The binder here is an antibody variable fragment, and it covers a mostly helical patch on its target, a BolA-like protein from Trypanosomatidae; the sequence shown may be one domain of that protein. The patch mixes two characters. One part is greasy, while around it lie acidic, basic and polar side chains, so a binder has to offer both hydrophobic surface and well-placed charge. No design described here has been made or assayed; the structures and the binding effects alike are computed.

Target sequence: MSSIQNTIVSRIHEAFQPAELEVTEISAEEAKYNVRIVSAAFADVPLIQRHRMVNDLFGEELRSGTIHALSISAKPPPS

Starting design: VH: EVQLVESGGGLVQPGGSLRLSCAASGFTLGSYLIHWVRQAPGKGLEWVASILDNVGLTYYADSVKGRFTISADTSKNTAYLQMNSLRAEDTAVYYCARKDIRTPGGELPYWGQGTLVTVSS VL: DIQMTQSPSSLSASVGDRVTITCRASQSISSYLAWYQQKPGKAPKLLIYSASSLQSGVPSRFSGSRSGTDFTLTISSLQPEDFATYYCQQGLPYPATFGQGTKVEIK

Structure prediction before any mutation:
């Protein structure tokens, strides 16, 4: 796993304690990643706010271009 | 160099309140998960609370839920632990700690030196 | 909550001895286990993370291993500066939990 992908996995685990996590490196050269997160942290959180939470976790990397694009699926676990 | 400095400990009566501070330097506090971990005299370590301020996430141990509040002030690069309704069993050295983001898991390579809270009549 | 059962509670050993401390998790924690050293009046110091990875600046006489939910810290040749209490810790999921500690005394 790339050092950027390892960082994404580690920070999502620490922040969101996910029940399910899938991180896909779409393109290492273009620094494009997809994340699928199932976490209780998203319970009663509107979809736009869930995406904001994930983007804020990686705010420095997105601003610097260390992560160019992050495609997000963020869901609470089934009730 | 990552540094964490706790302050605000002292002697307080049961039912009282104290506010602890964790001043951070060498990194932007709100970008990292900051933990409070306590150690009663002669006892082991107990996790208390965590905050990831930039994301708006907080977590609490069951033993302190409803009595303690963790917060942060990004402009001062400082986290806080507001402790209300204090009990004798809250007597401990309180540490703040931070995770290294490059490794998976919840290990804590960075610790402050601690601040003592004594809850006694 | 995940309980971490650490053994022994204390031990006494001579300089040069091989020392082994064990920690058992009450359920699977993968390899997400850390070991800490703590000297009196000081904060804990991280020794091992991810069950077997040595933290930077930690002497190579310290090592960690995993077998299922059983984890081991080994000091291959005990030194006088290794007098301390050792803790295991899991931090994912919350709440983070620690073993009760193992006090290592050197004669």
């Amino acid at each position: 796993m790339s050092s950027i992908q390892n960082t994404i996995v580690s920070r999502i685990h620490e922040a969101f304690q996910p029940a399910e996590l899938e991180v896909t490196e779409i393109s290492a050269e273009e620094a494009k990643y997809n994340v699928r997160i199932v976490s209780a942290a998203f319970a009663d959180v509107p979809l736009i706010q869930r995406h904001r939470m994930v983007n804020d976790l990686f705010g420095e990397e997105l601003r610097s271009g260390t992560i160019h694009a992050l495609s997000i699926s963020a869901k609470p676990p089934p009730s | 160099e990552v540094q964490l400095v706790e302050s605000g400990g002292g002697l307080v009566q049961p039912g009282g309140s104290l506010r602890l501070s964790c001043a951070a330097s060498g990194f932007t506090l709100g970008s990292y998960l900051i933990h409070w971990v306590r150690q009663a005299p002669g006892k082991g370590l107990e996790w208390v609370a965590s905050i990831l301020d930039n994301v708006g996430l907080t977590y609490y141990a069951d033993s302190v839920k409803g009595r303690f509040t963790i917060s942060a002030d990004t402009s001062k690069n400082t986290a806080y632990l507001q402790m209300n309704s204090l009990r004798a069993e809250d007597t401990a050295v309180y540490y703040c700690a931070r995770k290294d983001i490059r490794t998976p898991g919840g290990e804590l390579p960075y610790w402050g030196q601690g601040t003592l809270v004594t809850v006694s009549s | 909550d995940i309980q971490m059962t650490q053994s022994p509670s204390s031990l006494s050993a001579s300089v040069g001895d091989r020392v082994t401390i064990t920690c058992r998790a009450s359920q699977s924690i993968s390899s997400y286990l850390a070991w800490y050293q703590q000297k009196p009046g000081k904060a804990p110091k991280l020794l091992i993370y991810s069950a077997s990875s040595l933290q930077s600046g930690v002497p190579s006489r310290f090592s960690g291993s995993r077998s299922g939910t059983d984890f081991t810290l080994t000091i291959s040749s005990l030194q006088p500066e290794d007098f301390a209490t050792y803790y295991c810790q899991q931090g994912l999921p919350y709440p983070a939990t620690f073993g009760q500690g193992t006090k290592v005394e050197i004669k």

Residues are numbered sequentially along each chain, with H: for the heavy chain and L: for the light chain.

In the starting model, H:Val55 and H:Leu57 from CDR-H2 cover the greasy part, which includes target Phe16, Met53 and Leu57. The side chain of H:Tyr59 hydrogen-bonds to the backbone of target Ala15. Target Glu14 sits among H:Leu33, H:Lys99 and L:Leu92, with H:Lys99 forming a salt bridge to it. H:Ile101 lies against target Arg11, and L:Tyr94 meets target Gln17 at the edge.

## Mutant 1: H:33 and L:93

This mutant carries two swaps: aspartate in place of H:Leu33 and threonine in place of L:Pro93. H:Leu33, in CDR-H1, packs against target Glu14; L:Pro93, in CDR-L3, only grazes target Gln17. The mutant is predicted to bind far worse, and the working design stays as it was. The model gives no dependable placement for either new residue. Aspartate probably hurts by bringing a negative charge up to Glu14, though the pair can't be separated.

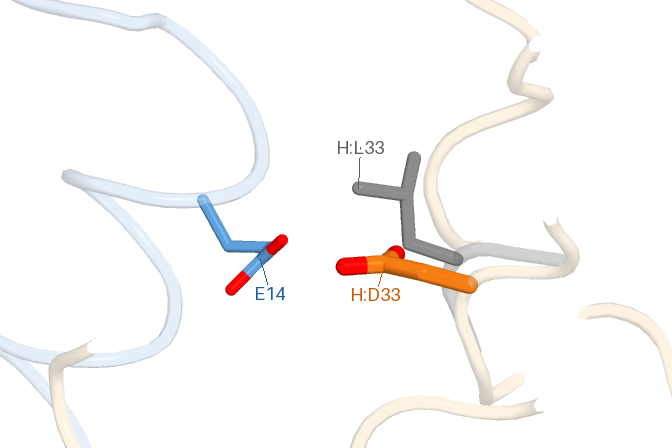
Aspartate in place of H:Leu33, laid onto the earlier pose near target Glu14, with the old side chain gray, the new one orange and the target blue. Here and below, any dashes link polar atoms that lie close in one sampled model; some don't hold up in repeat predictions, and the text doesn't count them.

## Mutant 2: H:99

The swap is tyrosine in place of H:Lys99. In CDR-H3, this lysine both packs against target Glu14 and forms a salt bridge with it. Predicted binding is greatly reduced, so the lysine remains in the working design. The tyrosine has no reliable modelled position. The likely loss is the positive charge, since tyrosine has none to set against the glutamate.

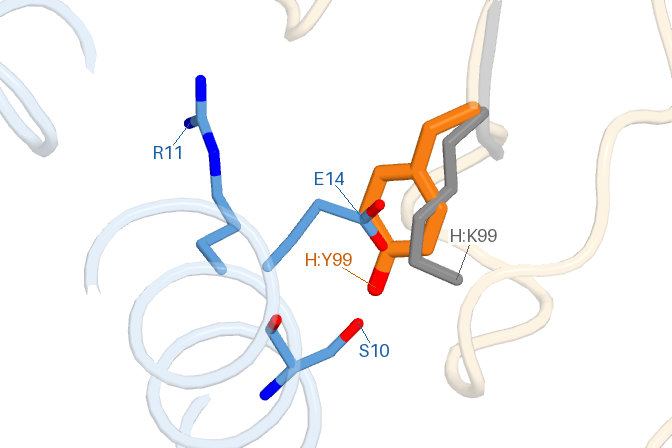
Tyrosine in place of H:Lys99, laid onto the earlier pose, with target Ser10, Arg11 and Glu14.

## Mutant 3: H:101 and H:106

Two CDR-H3 swaps come together: leucine in place of H:Ile101, which packs on target Arg11, and asparagine in place of H:Gly106, which just reaches target Glu14. The pair is a much poorer predicted binder, and the working design is kept. Neither new residue can be placed with confidence. Leucine and isoleucine are alike in size and greasiness, so the contacts don't explain the drop, nor do they show which swap causes it.

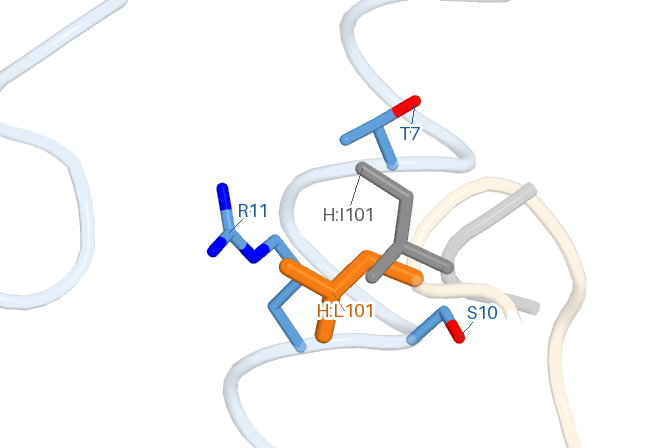
Leucine in place of H:Ile101, laid onto the earlier pose, with target Thr7, Ser10 and Arg11.

## Mutant 4: L:94

Valine in place of L:Tyr94 is the only swap. The tyrosine, in CDR-L3, packs on target Gln17, and its backbone hydrogen-bonds to the same residue. The mutant is predicted to bind far more weakly and isn't carried forward. No trustworthy pose emerges for the valine. It still has a backbone to offer, so the likelier loss is the broad aromatic side chain that covers Gln17.

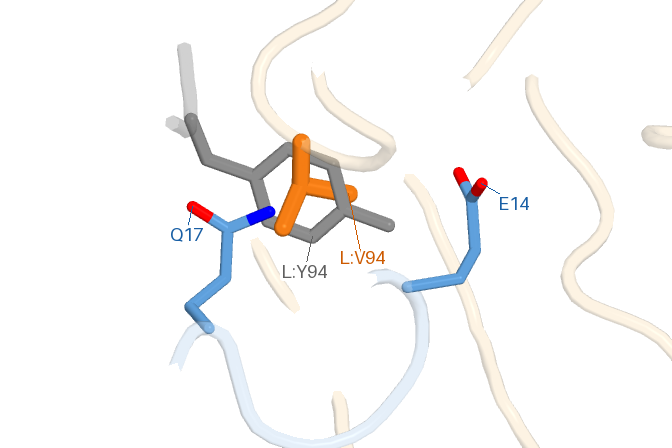
Valine in place of L:Tyr94, laid onto the earlier pose, with target Glu14 and Gln17.

## Mutant 5: H:57 and H:101

Here isoleucine stands in place of H:Leu57 and valine in place of H:Ile101. H:Leu57 packs against target Ala15, Phe16 and Met53, in the greasy part of the patch; H:Ile101 lies on target Arg11. Predicted binding falls steeply, and the working design is unchanged. The model is unsure where either residue goes. Both swaps keep a greasy side chain of similar size, so the result remains unexplained and can't be assigned to one of them.

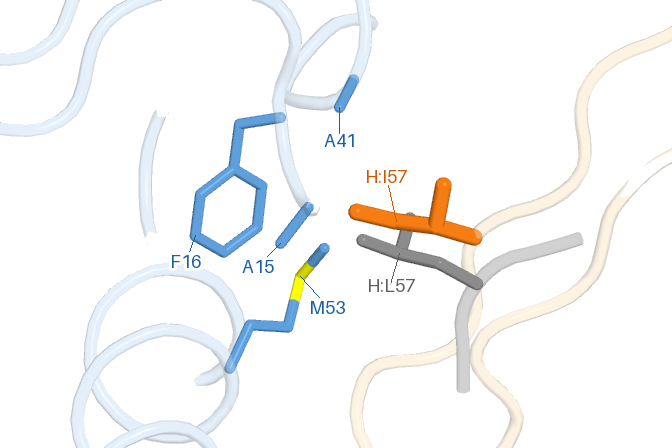
Isoleucine in place of H:Leu57, with target Ala15, Phe16, Ala41 and Met53.

## Mutant 6: H:33

This mutant has tyrosine in place of H:Leu33, the CDR-H1 residue that packs on target Glu14. It is predicted to bind far worse, and leucine stays. The tyrosine finds no settled place in the model. A plausible reason is size: the ring and hydroxyl may need more room than the leucine occupied.

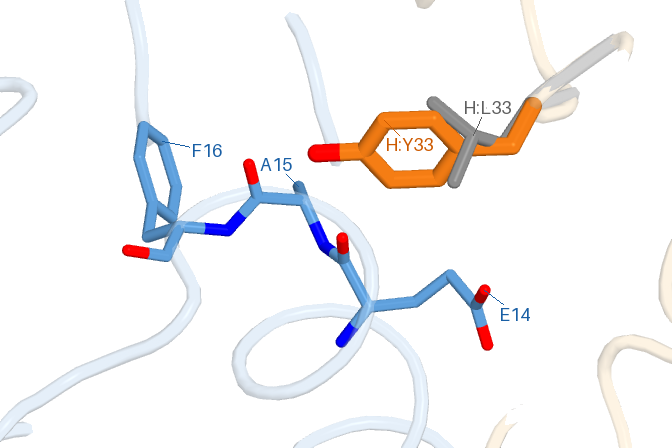
Tyrosine in place of H:Leu33, laid onto the earlier pose, with target Glu14, Ala15 and Phe16.

## Mutant 7: H:33

The swap is isoleucine in place of H:Leu33, again at the contact with target Glu14. This mutant is predicted to bind far more tightly, and it becomes the working design. The isoleucine packs on Glu14 just as the leucine did. It is also as greasy and as large, so the listed contacts don't account for so big a gain; a better fit of the branched side chain is only a guess.

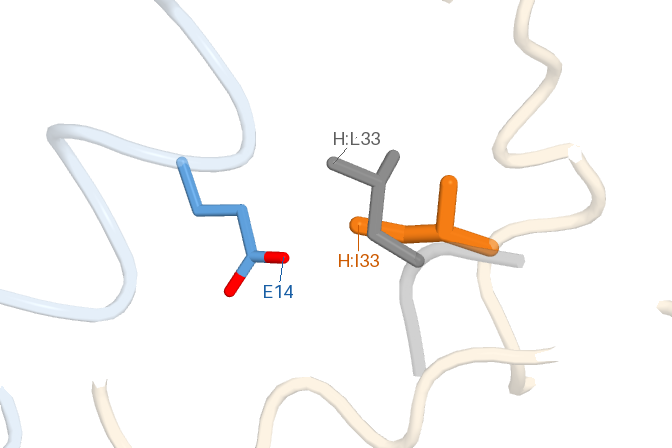
Isoleucine in place of H:Leu33, with target Glu14.

## Mutant 8: H:33 and H:105

Tryptophan in place of H:Ile33 is paired with serine in place of H:Gly105. The isoleucine packs on target Glu14, and the glycine, in CDR-H3, only skims the same residue. The double mutant is a far poorer predicted binder, so isoleucine and glycine both stay. Neither newcomer has a confident position. Tryptophan's bulk is a reasonable suspect, in line with the result for tyrosine, but the serine may contribute.

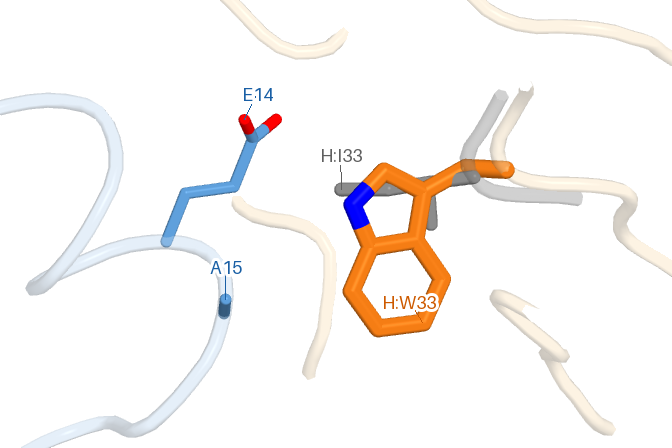
Tryptophan in place of H:Ile33, with target Glu14 and Ala15.

## Mutant 9: H:103

The swap is tryptophan in place of H:Thr103, a CDR-H3 residue with no more than a marginal contact to target Glu14. Predicted binding is reduced, clearly though not drastically, and the working design keeps its threonine. The tryptophan touches Glu14 as lightly as the threonine did, while nearby H:Ile101 loses its own packing on that glutamate. The large side chain may disturb the loop without earning any contact in return.

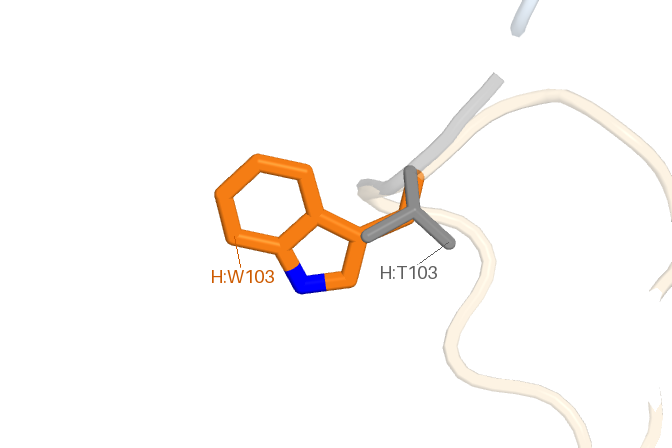
Tryptophan in place of H:Thr103, with no target residue close enough to be drawn.

## Mutant 10: H:57

Phenylalanine in place of H:Leu57 tests the residue that packs on target Ala15, Phe16 and Met53. The mutant is predicted to bind much worse, and leucine is retained. The model can't place the phenylalanine with confidence. The larger ring may not fit here, but size wouldn't explain the earlier failure with isoleucine, which came alongside a second swap.

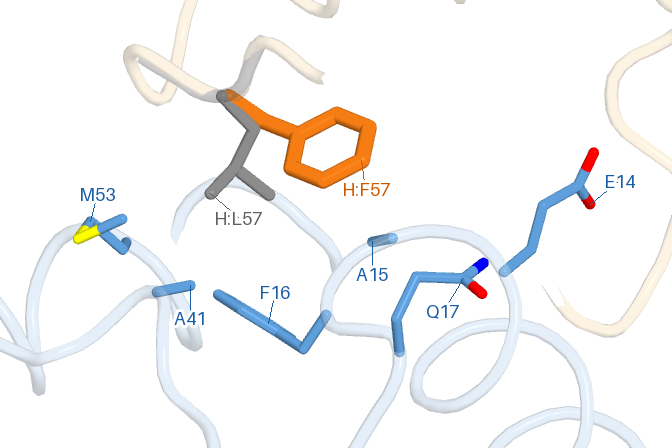
Phenylalanine in place of H:Leu57, laid onto the earlier pose, with target Glu14, Ala15, Phe16, Gln17, Ala41 and Met53.

## Mutant 11: H:55

The swap is methionine in place of H:Val55, which packs on target Phe16, Met53, Asp56 and Leu57. Predicted binding is essentially unchanged, and the working design keeps valine. Methionine holds Phe16, Met53 and Leu57 but gives up Asp56. Elsewhere, H:Leu52 gains packing on Ala15, H:Tyr59 gains packing on Phe16, and the backbone of H:Gly105 hydrogen-bonds to Ser10. Against that, H:Leu57 loses Ala15, L:Leu92 loses Glu14, and L:Tyr94 loses its backbone hydrogen bond to Gln17. These gains and losses seem to offset one another.

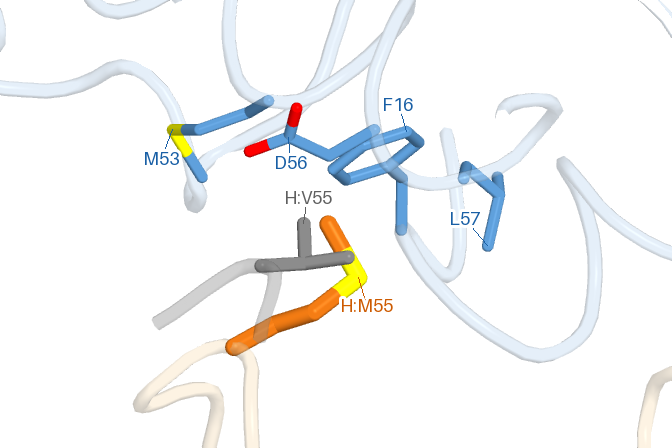
Methionine in place of H:Val55, with target Phe16, Met53, Asp56 and Leu57.

## Mutant 12: L:93

This time asparagine stands in place of L:Pro93, whose contact with target Gln17 is slight. The mutant is predicted to bind far more weakly, and proline stays. The asparagine has no dependable pose. So small a contact can't explain so large a loss; proline's stiffening of the CDR-L3 backbone may matter more than its touch.

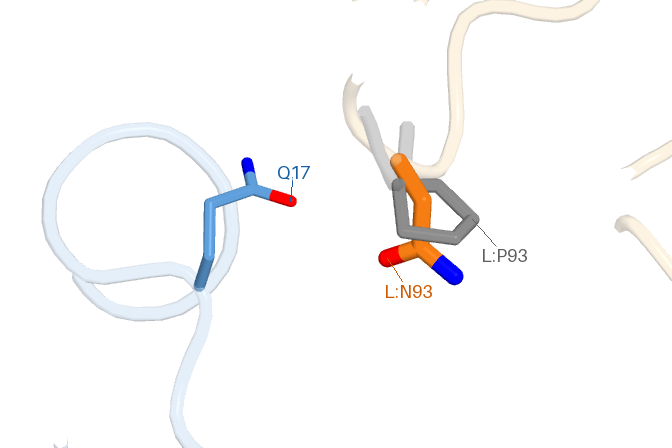
Asparagine in place of L:Pro93, laid onto the earlier pose, with target Gln17.

## Mutant 13: L:94

The swap is glutamate in place of L:Tyr94, which packs on target Gln17 and hydrogen-bonds to it through its backbone. Binding is predicted to be far worse, and the tyrosine remains. The glutamate isn't placed reliably. Like valine before it, it lacks the aromatic ring that covers Gln17, which is the simplest shared explanation.

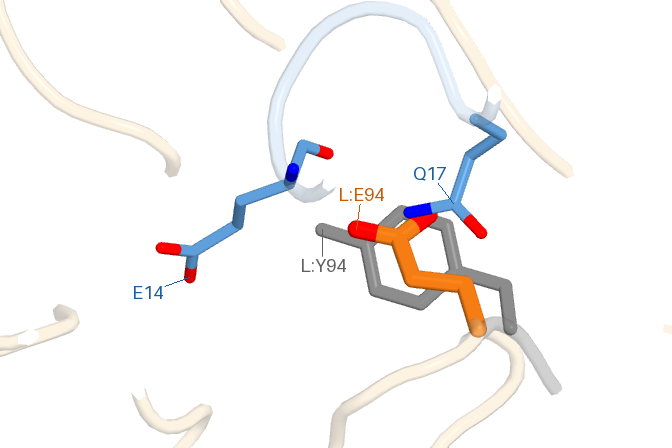
Glutamate in place of L:Tyr94, laid onto the earlier pose, with target Glu14 and Gln17.

## Mutant 14: H:31 and L:92

Two swaps arrive together: leucine in place of H:Ser31 and phenylalanine in place of L:Leu92. The serine, in CDR-H1, has no steady contact with the target; the light-chain leucine packs on target Glu14. The double mutant is a better predicted binder and becomes the working design. H:Leu31 now lightly touches Asp56, Leu57 and Glu60, and L:Phe92 packs on both His13 and Glu14, while H:Val55 loses Asp56. The added greasy and aromatic surface probably helps, but the two contributions aren't isolated.

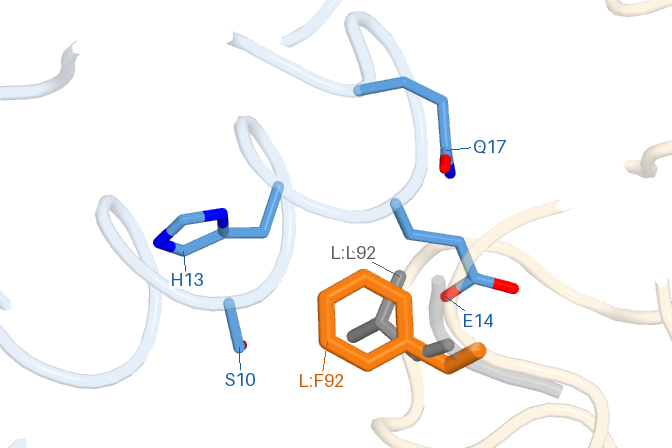
Phenylalanine in place of L:Leu92, with target Ser10, His13, Glu14 and Gln17.

## Mutant 15: H:52

Glutamine in place of H:Leu52 changes a CDR-H2 residue that makes only light contact with target Ala15 and Leu57. Predicted binding is sharply reduced, and the working design keeps leucine. The glutamine has no confident placement. A polar side chain is likely a poor match for these two nonpolar neighbors.

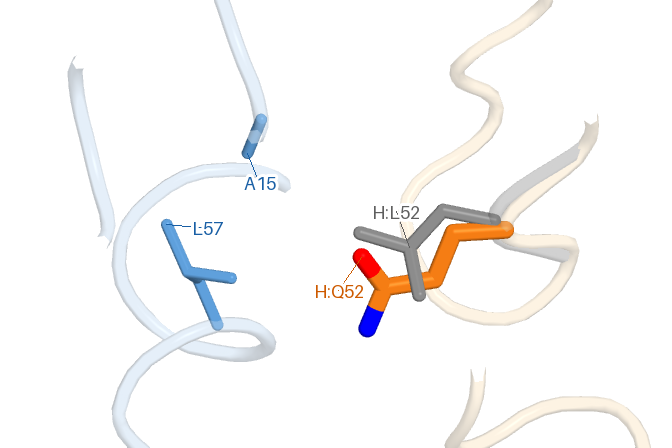
Glutamine in place of H:Leu52, laid onto the earlier pose, with target Ala15 and Leu57.

## Mutant 16: H:99

The swap is serine in place of H:Lys99, the partner of target Glu14 in a salt bridge. The mutant is predicted to bind far worse, and lysine stays. The model doesn't settle on a position for the serine. As with tyrosine, the positive charge is gone, and that is the likely cause.

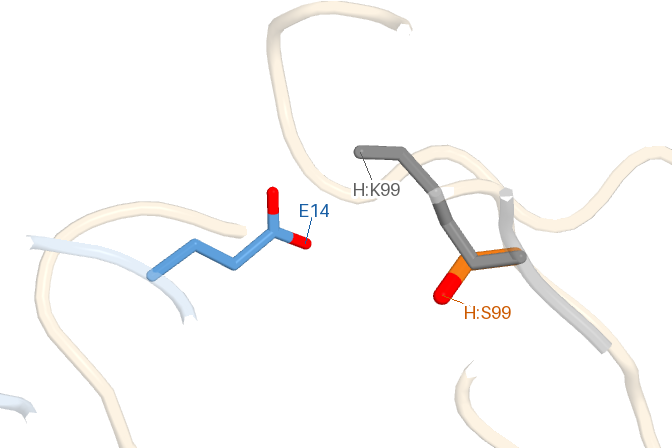
Serine in place of H:Lys99, laid onto the earlier pose, with target Glu14.

## The best design

The best design is the one reached with Mutant 14, carrying H:Leu31, H:Ile33 and L:Phe92. It is predicted to bind far better than the starting design.

Final design: VH: EVQLVESGGGLVQPGGSLRLSCAASGFTLGLYIIHWVRQAPGKGLEWVASILDNVGLTYYADSVKGRFTISADTSKNTAYLQMNSLRAEDTAVYYCARKDIRTPGGELPYWGQGTLVTVSS VL: DIQMTQSPSSLSASVGDRVTITCRASQSISSYLAWYQQKPGKAPKLLIYSASSLQSGVPSRFSGSRSGTDFTLTISSLQPEDFATYYCQQGFPYPATFGQGTKVEIK

Its modelled interface is confident. Besides the contacts already described, the side chain of H:Asn54 hydrogen-bonds to the backbone of target Asp56, and H:Arg102 forms a salt bridge with target Glu60. H:Ile101 now packs on Arg11, Glu14, Ala15 and Leu57.

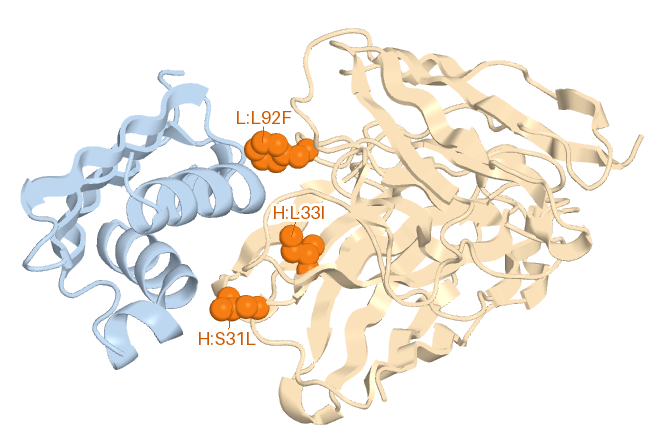
The whole final complex, target pale blue and binder pale orange, with the side chains that differ from the start as orange spheres.

## What this target wants from a binder

The predictions favor a greasy CDR-H2 over target Ala15, Phe16, Met53 and Leu57. Leucine is the best residue tried at H:57, and phenylalanine alone is enough to spoil it. H:55 is more tolerant, accepting valine or methionine about equally. H:52 should stay greasy, since glutamine fails there.

Target Glu14 calls for a positive charge at H:99, where both uncharged replacements fail on their own. Beside it, H:33 favors isoleucine, well ahead of leucine. Tyrosine is too much there, and tryptophan and aspartate also look unsuitable, though each was tried with a second swap.

On the light chain, the predictions favor tyrosine at L:94 to cover target Gln17 and proline at L:93 next to it. Phenylalanine at L:92, reaching His13 and Glu14, and leucine at H:31 are favored as a pair; their separate worth is unknown.

In CDR-H3, a bulky tryptophan at H:103 is best avoided. Changes at H:101, H:105 and H:106 appear only in failed pairs, so caution is wiser than a rule. H:Asn54, H:Tyr59 and H:Arg102 make polar contacts worth keeping, although no swap tests them.